# Mutating a nanobody against a Chloroflexota response regulator

The target is a response regulator from Chloroflexota, or possibly one domain of it.

Target sequence: MTKILVAEDERDIRELIAFTLSSLGGFEIIKANNGEEAVEKAREEIPDLILLDVRMPKMTGYEACSQLKADPLTQNIPIVFLSAKGQEAEIQQGLELGAEEYILKPFDPGELVEKIRAILRRVQARRAEQVQV

Starting nanobody, numbered sequentially: EVQLVESGGGVVQPGGSLRLSCAASGFTISSYFTYWYRQAAGIERELIASITSSGALAYVDSVKGRFTISRDNSENTMYLQMNSLRAEDTGLYYCAAFPARYDGSSPQRTYWGQGTLVTVSS

Predicted structure:
């Protein structure tokens, strides 16, 4: 079962995303309340993808992404930001650090499932091509 | 102003049925991801059923086959049909809505109703 880590500090949004991805997408969901917890749980669980809210108290999604990409244990896990309009600078910094993509909030939960599947397929295809010259 | 108003709660015997309504005003319900939560005394509320803007349905396992969420866009109302009710279904039932599309002016937050009480007892 594909394992997705969801880091979002607002409980209602976090629970909505987790419910949607598990119920509509069939994913196993790991929840994190902040960037520090996201880094810790990513190291413990080694998820197949991390959804990471950009702005969180204390440790932002950008800071968490930086730590995850610097650690050989987690550096290859695709990271996808959840962003609101007006956060373009933080998103650009995260993408430059190797984050895979961003998803603009608000979003239709059904579209979120399909977007995640498309991203995972893209990542898998890229990894298969890395064996070729 | 955005408002959600639940109705249809009451007292029912085990095995009975209730239909909850969630009337929306100030927005078009089909433009939102809408859902039902329930809250038993002393426990955090749990999401139990949802309907996306495109009409996709989702349920927690504990209510699958017993509860049906639906939406009537002409009445701007969401429903929860509850069948085969059990004592553990007792609680305060809330409807909630979250914007499905960014419109540039609305805050990205969940809107809540006030709740309607469901009591399942003999």
């Amino acid at each position: 079962m594909t394992k997705i880590l969801v880091a979002e500090d607002e409980r209602d949004i976090r629970e909505l995303i987790a419910f949607t991805l598990s119920s509509l997408g069939g994913f196993e969901i790991i929840k994190a309340n902040n960037g520090e917890e996201a880094v810790e749980k990513a190291r413990e669980e080694i998820p197949d993808l991390i959804l990471l809210d950009v702005r969180m108290p204390k440790m932002t999604g950008y800071e968490a992404c930086s730590q995850l990409k610097a650690d050989p244990l987690t550096q290859n896990i695709p990271i996808v930001f959840l962003s609101a309009k007006g956060q373009e600078a933080e998103i650009q910094q995260g993408l430059e650090l190797g984050a895979e993509e961003y998803i603009l909030k608000p979003f239709d939960p059904g579209e979120l499932v399909e977007k995640i599947r498309a991203i995972l397929r893209r990542v898998q295809a890229r990894r298969a091509e890395q064996v070729q010259v | 102003e955005v408002q959600l108003v639940e109705s249809g709660g009451g007292v029912v015997q085990p095995g009975g049925s209730l239909r909850l309504s969630c009337a929306a005003s100030g927005f078009t319900i089909s433009s939102y991801f809408t859902y039902w939560y329930r809250q038993a005394a002393g426990i955090e509320r749990e999401l139990i059923a949802s309907i996306t803007s495109s009409g996709a349905l989702a349920y927690v396992d504990s209510v699958k086959g017993r509860f049906t969420i639906s939406r009537d866009n002409s009445e701007n109302t969401m429903y929860l049909q509850m069948n085969s009710l059990r004592a553990e279904d007792t609680g305060l039932y809330y409807c909630a809505a979250f914007p499905a599309r960014y419109d540039g002016s609305s805050p990205q937050r969940t809107y809540w109703g006030q709740g309607t009480l469901v009591t399942v007892s003999s």

Every structure and binding outcome here is computed, not measured.

## A58I/Y102K/Q108V/T110Y

The binder's Ala58, in CDR2, rests on target Phe19 and Leu24. In CDR3, Tyr102 meets target Lys85 and Pro106, Gln108 meets the same proline, and Thr110 has no steady partner.

This mutant is predicted to bind more weakly than the parent, the best design so far. It cannot be placed confidently on the target, so contacts cannot explain the loss. The starting design stays.

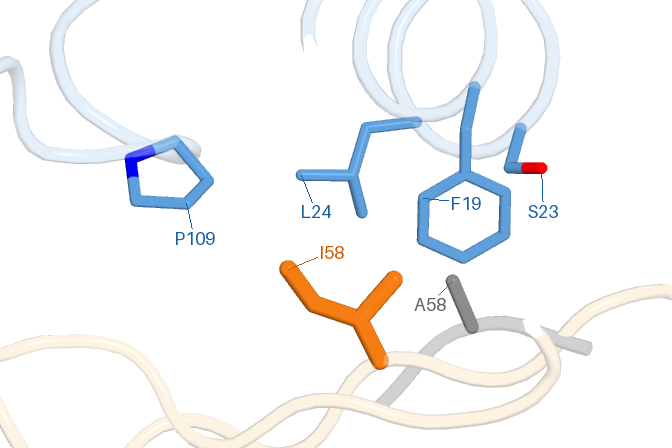
A58I near target Phe19, Ser23, Leu24 and Pro109, with the old side chain gray, the new one orange and target residues blue. Throughout, dashed lines are the polar contacts of just the one model drawn; the description keeps to bonds found in a majority of the models.

## F33M/S50V

Phe33 in CDR1 lies against target Leu16 and Pro109, and Ser50 in CDR2 against target Phe19. Predicted binding with F33M/S50V holds about level, and the parent stays.

Both replacements keep those partners. Elsewhere, binder Thr52 gains target Pro109, while some packing and the backbone hydrogen bond from binder Ala100 to target Asp108 disappear. Gains and losses may roughly cancel.

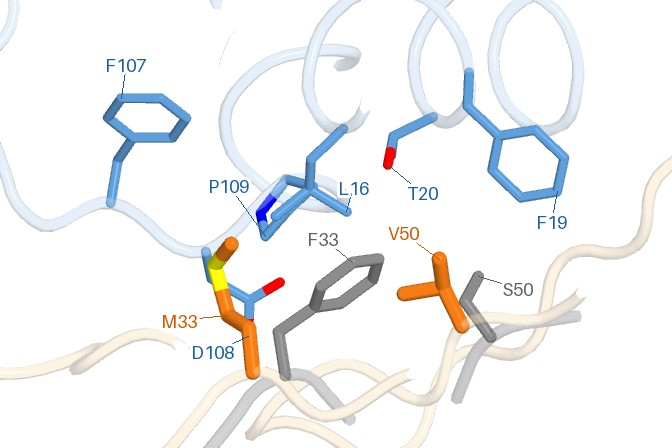
F33M/S50V near target Leu16, Phe19, Asp108 and Pro109.

## S53T/F98Y

Ser53 in CDR2 hydrogen-bonds to target Asp108, and Phe98 in CDR3 sits on the target's helical Ile13 and Leu16. With both mutated, modelled binding rises sharply, and this becomes the parent.

Thr53 keeps the hydrogen bond, while Tyr98 lies between target Leu16 and Pro106. Each mutation preserves the old chemistry and adds a little: threonine's methyl may steady its hydroxyl, and tyrosine's polar tip may suit the edge of the target loop. Their contributions cannot be separated.

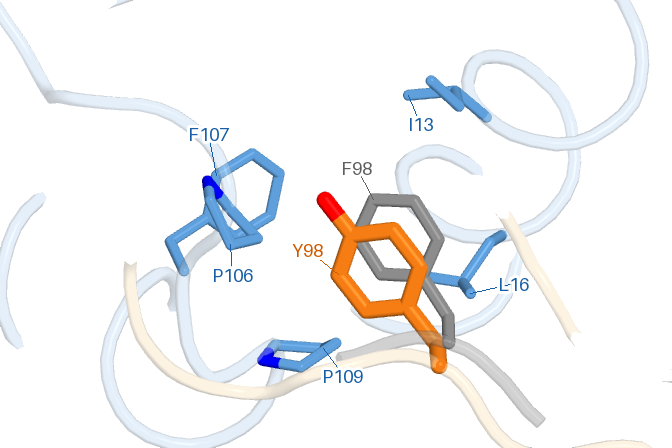
F98Y among target Ile13, Leu16, Pro106, Phe107 and Pro109.

## F33A/Q108S

Phe33 contacts target Leu16 and Pro109. Gln108 lies along target Lys105 and Pro106 and hydrogen-bonds to the lysine's backbone. The modelled complex suggests that F33A/Q108S leaves binding about unchanged, so the parent stays.

Ala33 retains only target Pro109, and Ser108 only target Pro106. Apparently neither large side chain is essential.

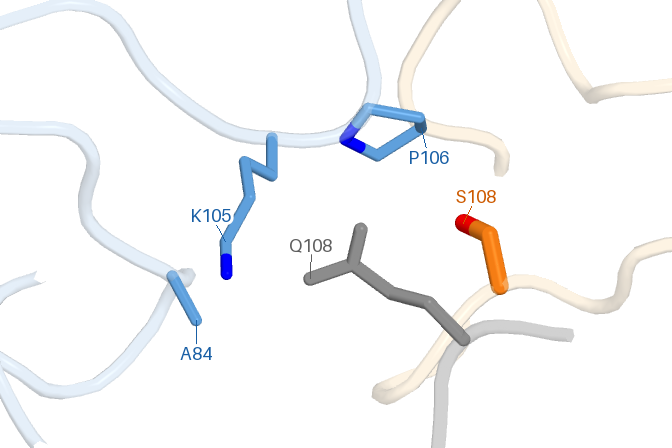
Q108S beside target Ala84, Lys105 and Pro106.

## Y102P/G104S/Q108S/T110V

Within CDR3, Tyr102 touches target Lys85 and Pro106, Gln108 engages target Lys105 and Pro106, and Gly104 and Thr110 lack steady contacts. Once these mutations are introduced, the predicted interaction strengthens, and all four are carried forward.

Pro102 settles on target Leu104 and Pro106, Ser104 grazes target Lys85, and Ser108 keeps glutamine's neighbours without its hydrogen bond. Val110 meets target Asp12, which also gains a hydrogen bond from binder Trp112. Proline restricts the backbone and may hold CDR3 in a suitable shape, though its effect is not isolated.

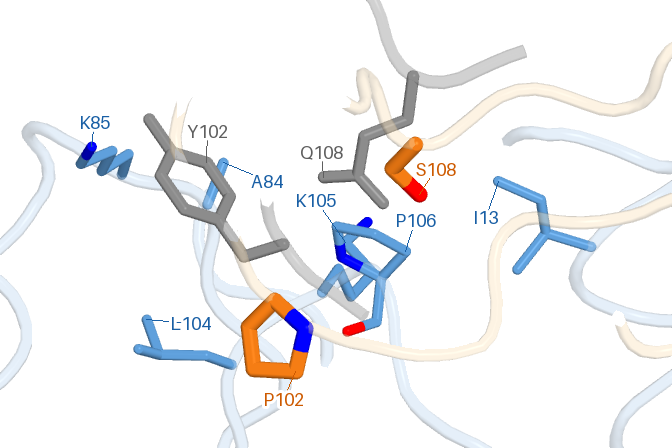
Q108S and Y102P near target Lys85, Leu104, Lys105 and Pro106.

## F33L/S106R/P107R/V110K

Phe33 now rests on target Pro109. In CDR3, Ser106 and Pro107 skim target Pro106, and Val110 contacts target Asp12. This mutant is predicted to bind far more weakly than the parent and is dropped.

Leu33 adds target Leu16 and Lys110 forms a salt bridge with target Asp12, but neither arginine finds a steady partner. Binder Ser108 loses its packing and Trp112 its hydrogen bond. Removing a proline while adding three positive charges may disturb CDR3 more than a salt bridge can repay.

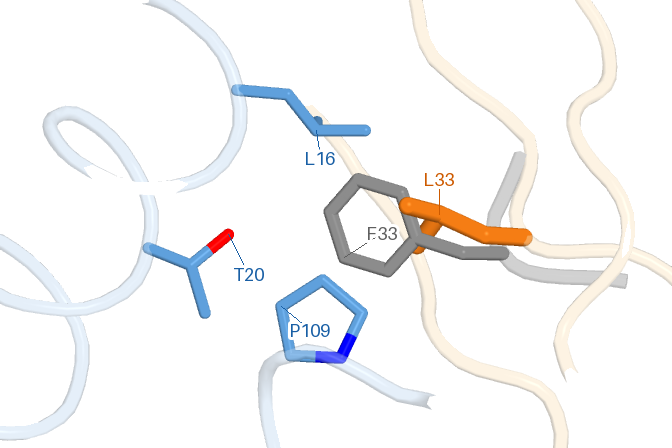
F33L near target Leu16, Thr20 and Pro109.

## Y98L/S108A

In this parent, Tyr98 spans target Ile13, Leu16 and Pro106, while Ser108 adjoins target Lys105 and Pro106. Computed binding with Y98L/S108A worsens greatly, and the parent stays.

No reliable complex emerges. Leucine may be unable to bridge helix and loop as the ring does, but losing the serine hydroxyl could also matter.

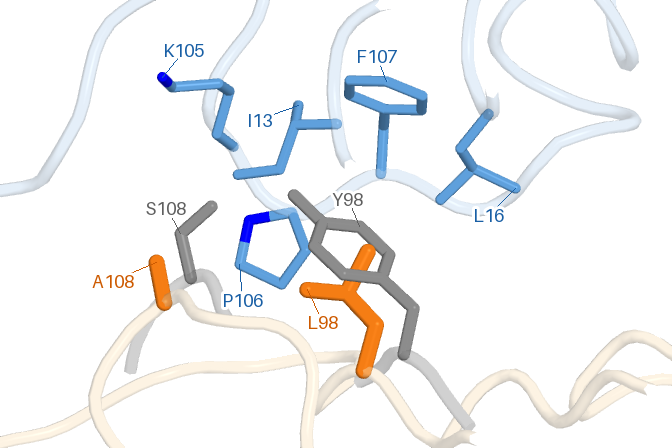
Y98L/S108A with target Ile13, Leu16, Lys105 and Pro106.

## S50F/A56L/A100R/P102I

In CDR2, Ser50 brushes target Phe19 and Ala56 has no steady partner. In CDR3, Ala100 pairs backbone to backbone with target Asp108, and Pro102 covers target Leu104 and Pro106. With these mutations, modelled binding drops steeply, so none is kept.

Phe50 reaches target Phe19, Ser23 and Leu24, and Arg100 forms a salt bridge with target Glu111. However, Leu56 and Ile102 make no lasting contact, the backbone hydrogen bond vanishes, and binder Ala58 and Pro99 lose packing. The added bulk probably spoils the close fit.

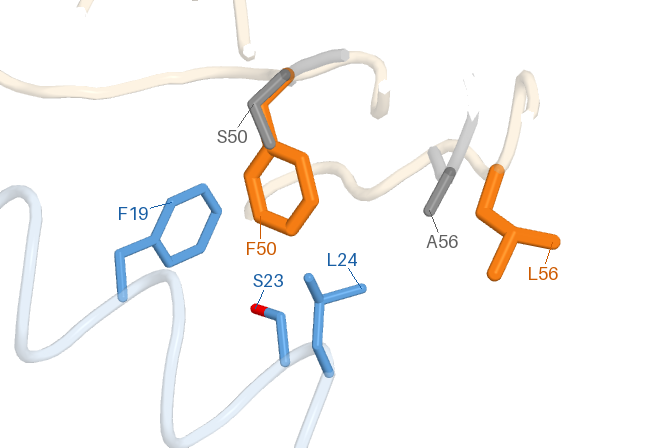
S50F and A56L with target Phe19, Ser23 and Leu24.

## S50Y/Y98H/R101S/S104R

Tyr98 sits against target Ile13, Leu16 and Pro106. Binder Ser50, Arg101 and Ser104 only graze target Phe19, Pro106 and Lys85, respectively. The prediction suggests that these mutations loosen binding greatly, and the parent stays.

The mutant's placement is too uncertain to read contacts. A smaller, more polar ring at 98 may suit the hydrophobic patch poorly, and Tyr50 may add crowding.

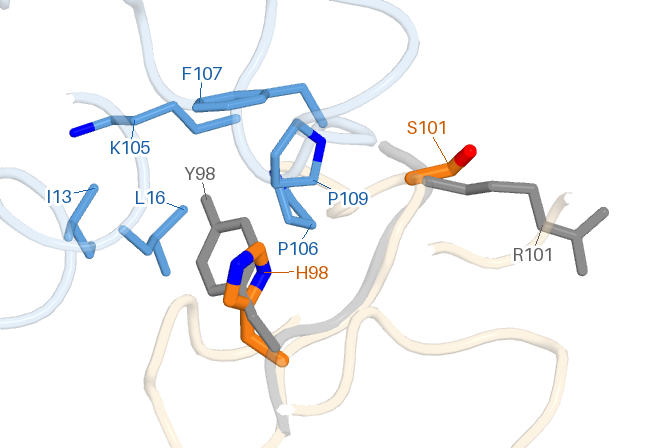
Y98H and R101S laid onto the parent's pose, near target Ile13, Leu16, Pro106 and Phe107.

## L57M/S106I

Leu57 in CDR2 lightly touches target Leu24, as binder Ser106 does target Pro106. Once L57M/S106I is introduced, the predicted interaction persists essentially unaltered, and neither mutation is kept.

Both contacts remain marginal, which probably explains the tolerance.

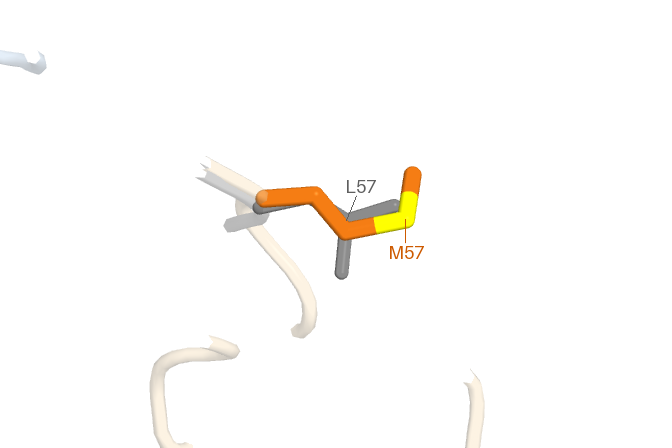
L57M, with no target residue close enough to draw.

## T52N/A58V/R101N/S108M

In CDR2, Thr52 meets target Gly110, and Ala58 meets target Phe19 and Leu24. Arg101 skims target Pro106, while Ser108 lies against target Lys105 and Pro106. This mutant is expected to bind more weakly than the parent, which stays.

The binder shifts on the target. Asn52 hydrogen-bonds to target Asp108, but Val58 keeps only target Leu24, Met108 only target Lys105, and Asn101 nothing steady. Framework Glu44 also loses its salt bridge to target Arg11. Larger side chains at 58 and 108 may drive the shift.

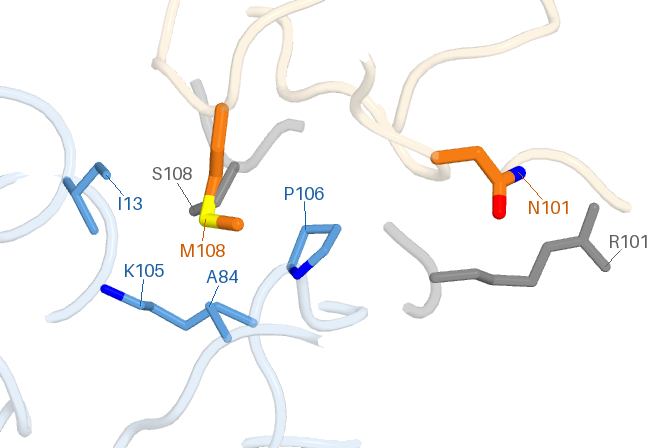
S108M and R101N near target Ile13, Ala84, Lys105 and Pro106.

## S50T/P102I/S104Y/S108L

Ser50 and Ser104 just reach target Phe19 and Lys85, respectively, while Pro102 and Ser108 together cover target Leu104 through Pro106. Predicted binding with these mutations worsens markedly, and they are discarded.

Thr50 contacts target Phe19 more fully, Tyr104 stays peripheral, and Leu108 keeps serine's partners. Ile102 loses target Leu104, binder Leu47 loses target Leu16, and binder Ala100 loses its backbone hydrogen bond. Both Ile102 mutants lack that bond, hinting that proline supports it, although both also alter position 50.

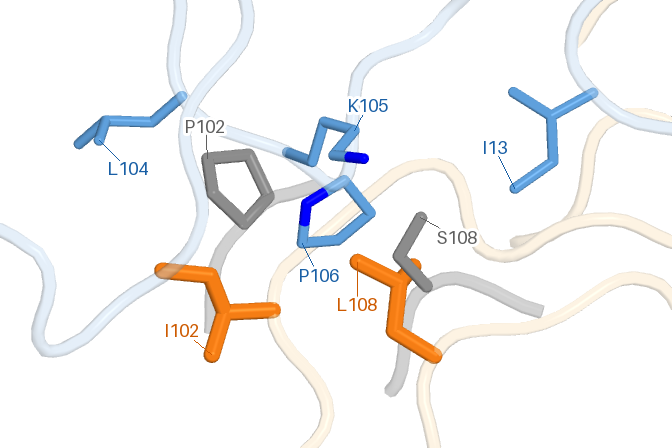
S108L and P102I near target Ile13, Leu104, Lys105 and Pro106.

## S31T/F33A/A56E/R101S

Ser31 in CDR1 and Ala56 have no steady partners, Phe33 rests on target Pro109, and Arg101 grazes target Pro106. With these mutations, modelled binding rises, making this the parent.

Thr31 remains unengaged and Ala33 keeps target Pro109. Glu56 brushes target Leu24 and Gly110, and Ser101 brushes target Pro106 and Phe107. Framework Arg45 loses both an unfavorable approach to target Arg11 and a salt bridge to target Asp12. Less bulk or repulsion might help, but the contacts offer no clear explanation.

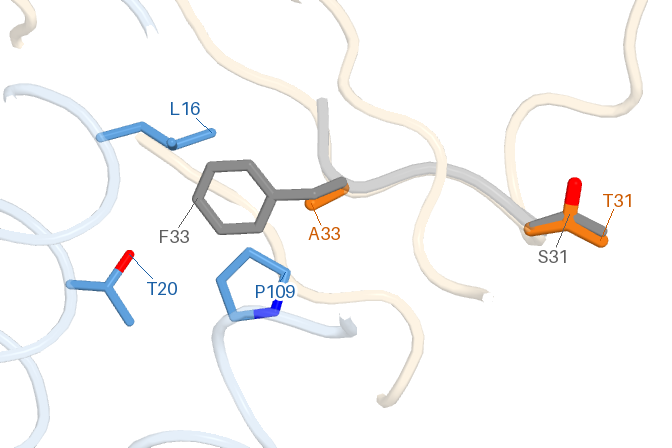
F33A and S31T with target Leu16, Thr20 and Pro109.

## Y35F/T53P/A100L/S108K

Tyr35 in CDR1 contacts target Leu16, Thr53 and Ala100 both hydrogen-bond to target Asp108, and Ser108 adjoins target Lys105 and Pro106. The modelled complex suggests that these mutations loosen binding severely, so the parent stays.

Phe35 keeps its partner, but Lys108 disengages and both hydrogen bonds disappear. Pro53 has no donor to offer, and Leu100, though still touching the aspartate, may displace the backbone. Losing this polar anchor is a plausible cause.

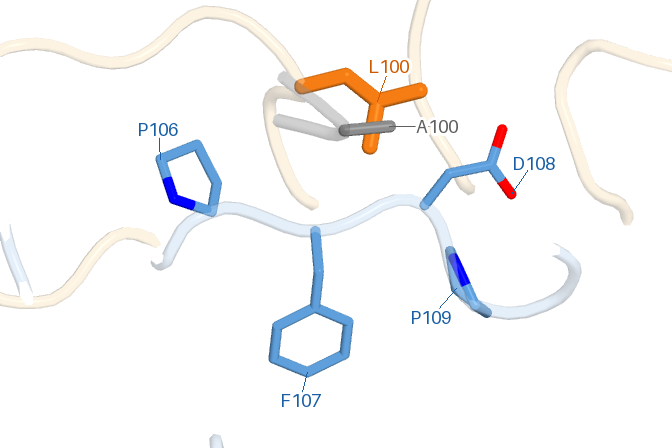
A100L beside target Pro106, Phe107, Asp108 and Pro109.

## L57T/D103E

Leu57 makes glancing contact with target Leu24, as does Asp103 in CDR3 with target Lys85. Once L57T/D103E is introduced, the computed interaction remains much the same, and the parent stays.

Both replacements remain peripheral. Binder Glu44 gains packing against target Arg11, and Tyr98 gains a hydrogen bond to the backbone of target Phe107, without evident benefit.

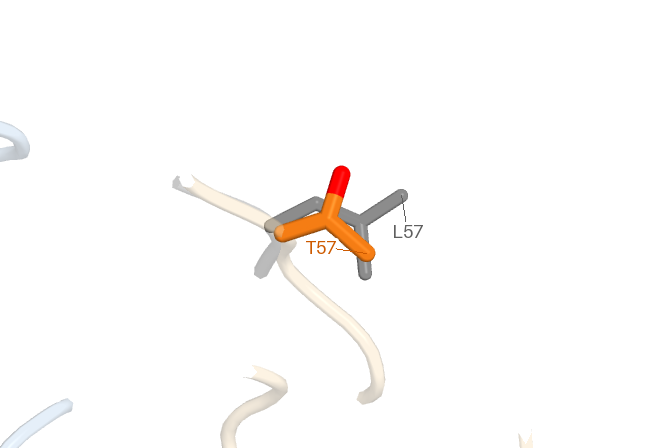
L57T, with no target residue near enough to show.

## What this target wants from a binder

The best design carries S31T/F33A/S53T/A56E/F98Y/R101S/Y102P/G104S/Q108S/T110V. It has a confidently modelled interface and is predicted to bind far better than the start.

Final sequence: EVQLVESGGGVVQPGGSLRLSCAASGFTISTYATYWYRQAAGIERELIASITTSGELAYVDSVKGRFTISRDNSENTMYLQMNSLRAEDTGLYYCAAYPASPDSSSPSRVYWGQGTLVTVSS

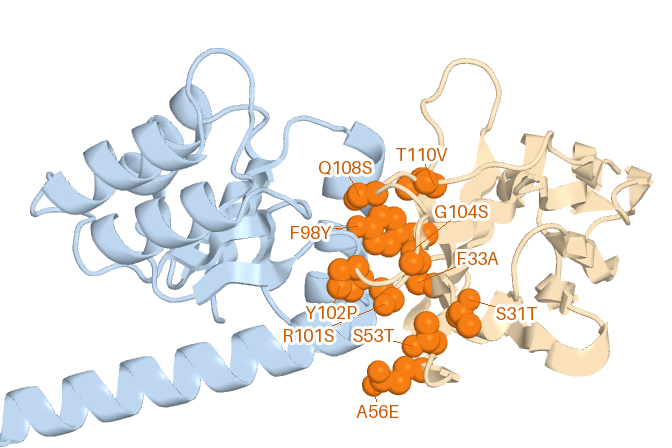
The final complex, with the target pale blue, the binder pale orange and side chains that differ from the start as orange spheres.

Because mutations come in groups, preferences at single positions are inferences. The predictions favor tyrosine at binder position 98, joining target Ile13 and Leu16 to target Pro106, Phe107 and Pro109. Binder Tyr35, Leu47, Ala58 and Val60 supply hydrophobic cover for target Leu16, Phe19 and Leu24. Target Asp108 is best served by hydrogen bonds from the Thr53 hydroxyl and the Ala100 backbone.

They also favor compact CDR3 residues, with Pro99, Pro102 and Ser108 following target Leu104 through Pro106. Binder Val110 and Trp112 meet target Asp12, and acidic Glu44 pairs with target Arg11. Alanine suffices at binder position 33, and peripheral position 57 tolerates change.

The predictions disfavor mutants that replace Tyr98 with leucine or histidine, swap Pro102 for isoleucine, put a ring at 50 or proline at 53, enlarge Ala58 or Ala100, or load CDR3 with positive charge. In these models, a new salt bridge does not make up for lost hydrogen bonds and close packing.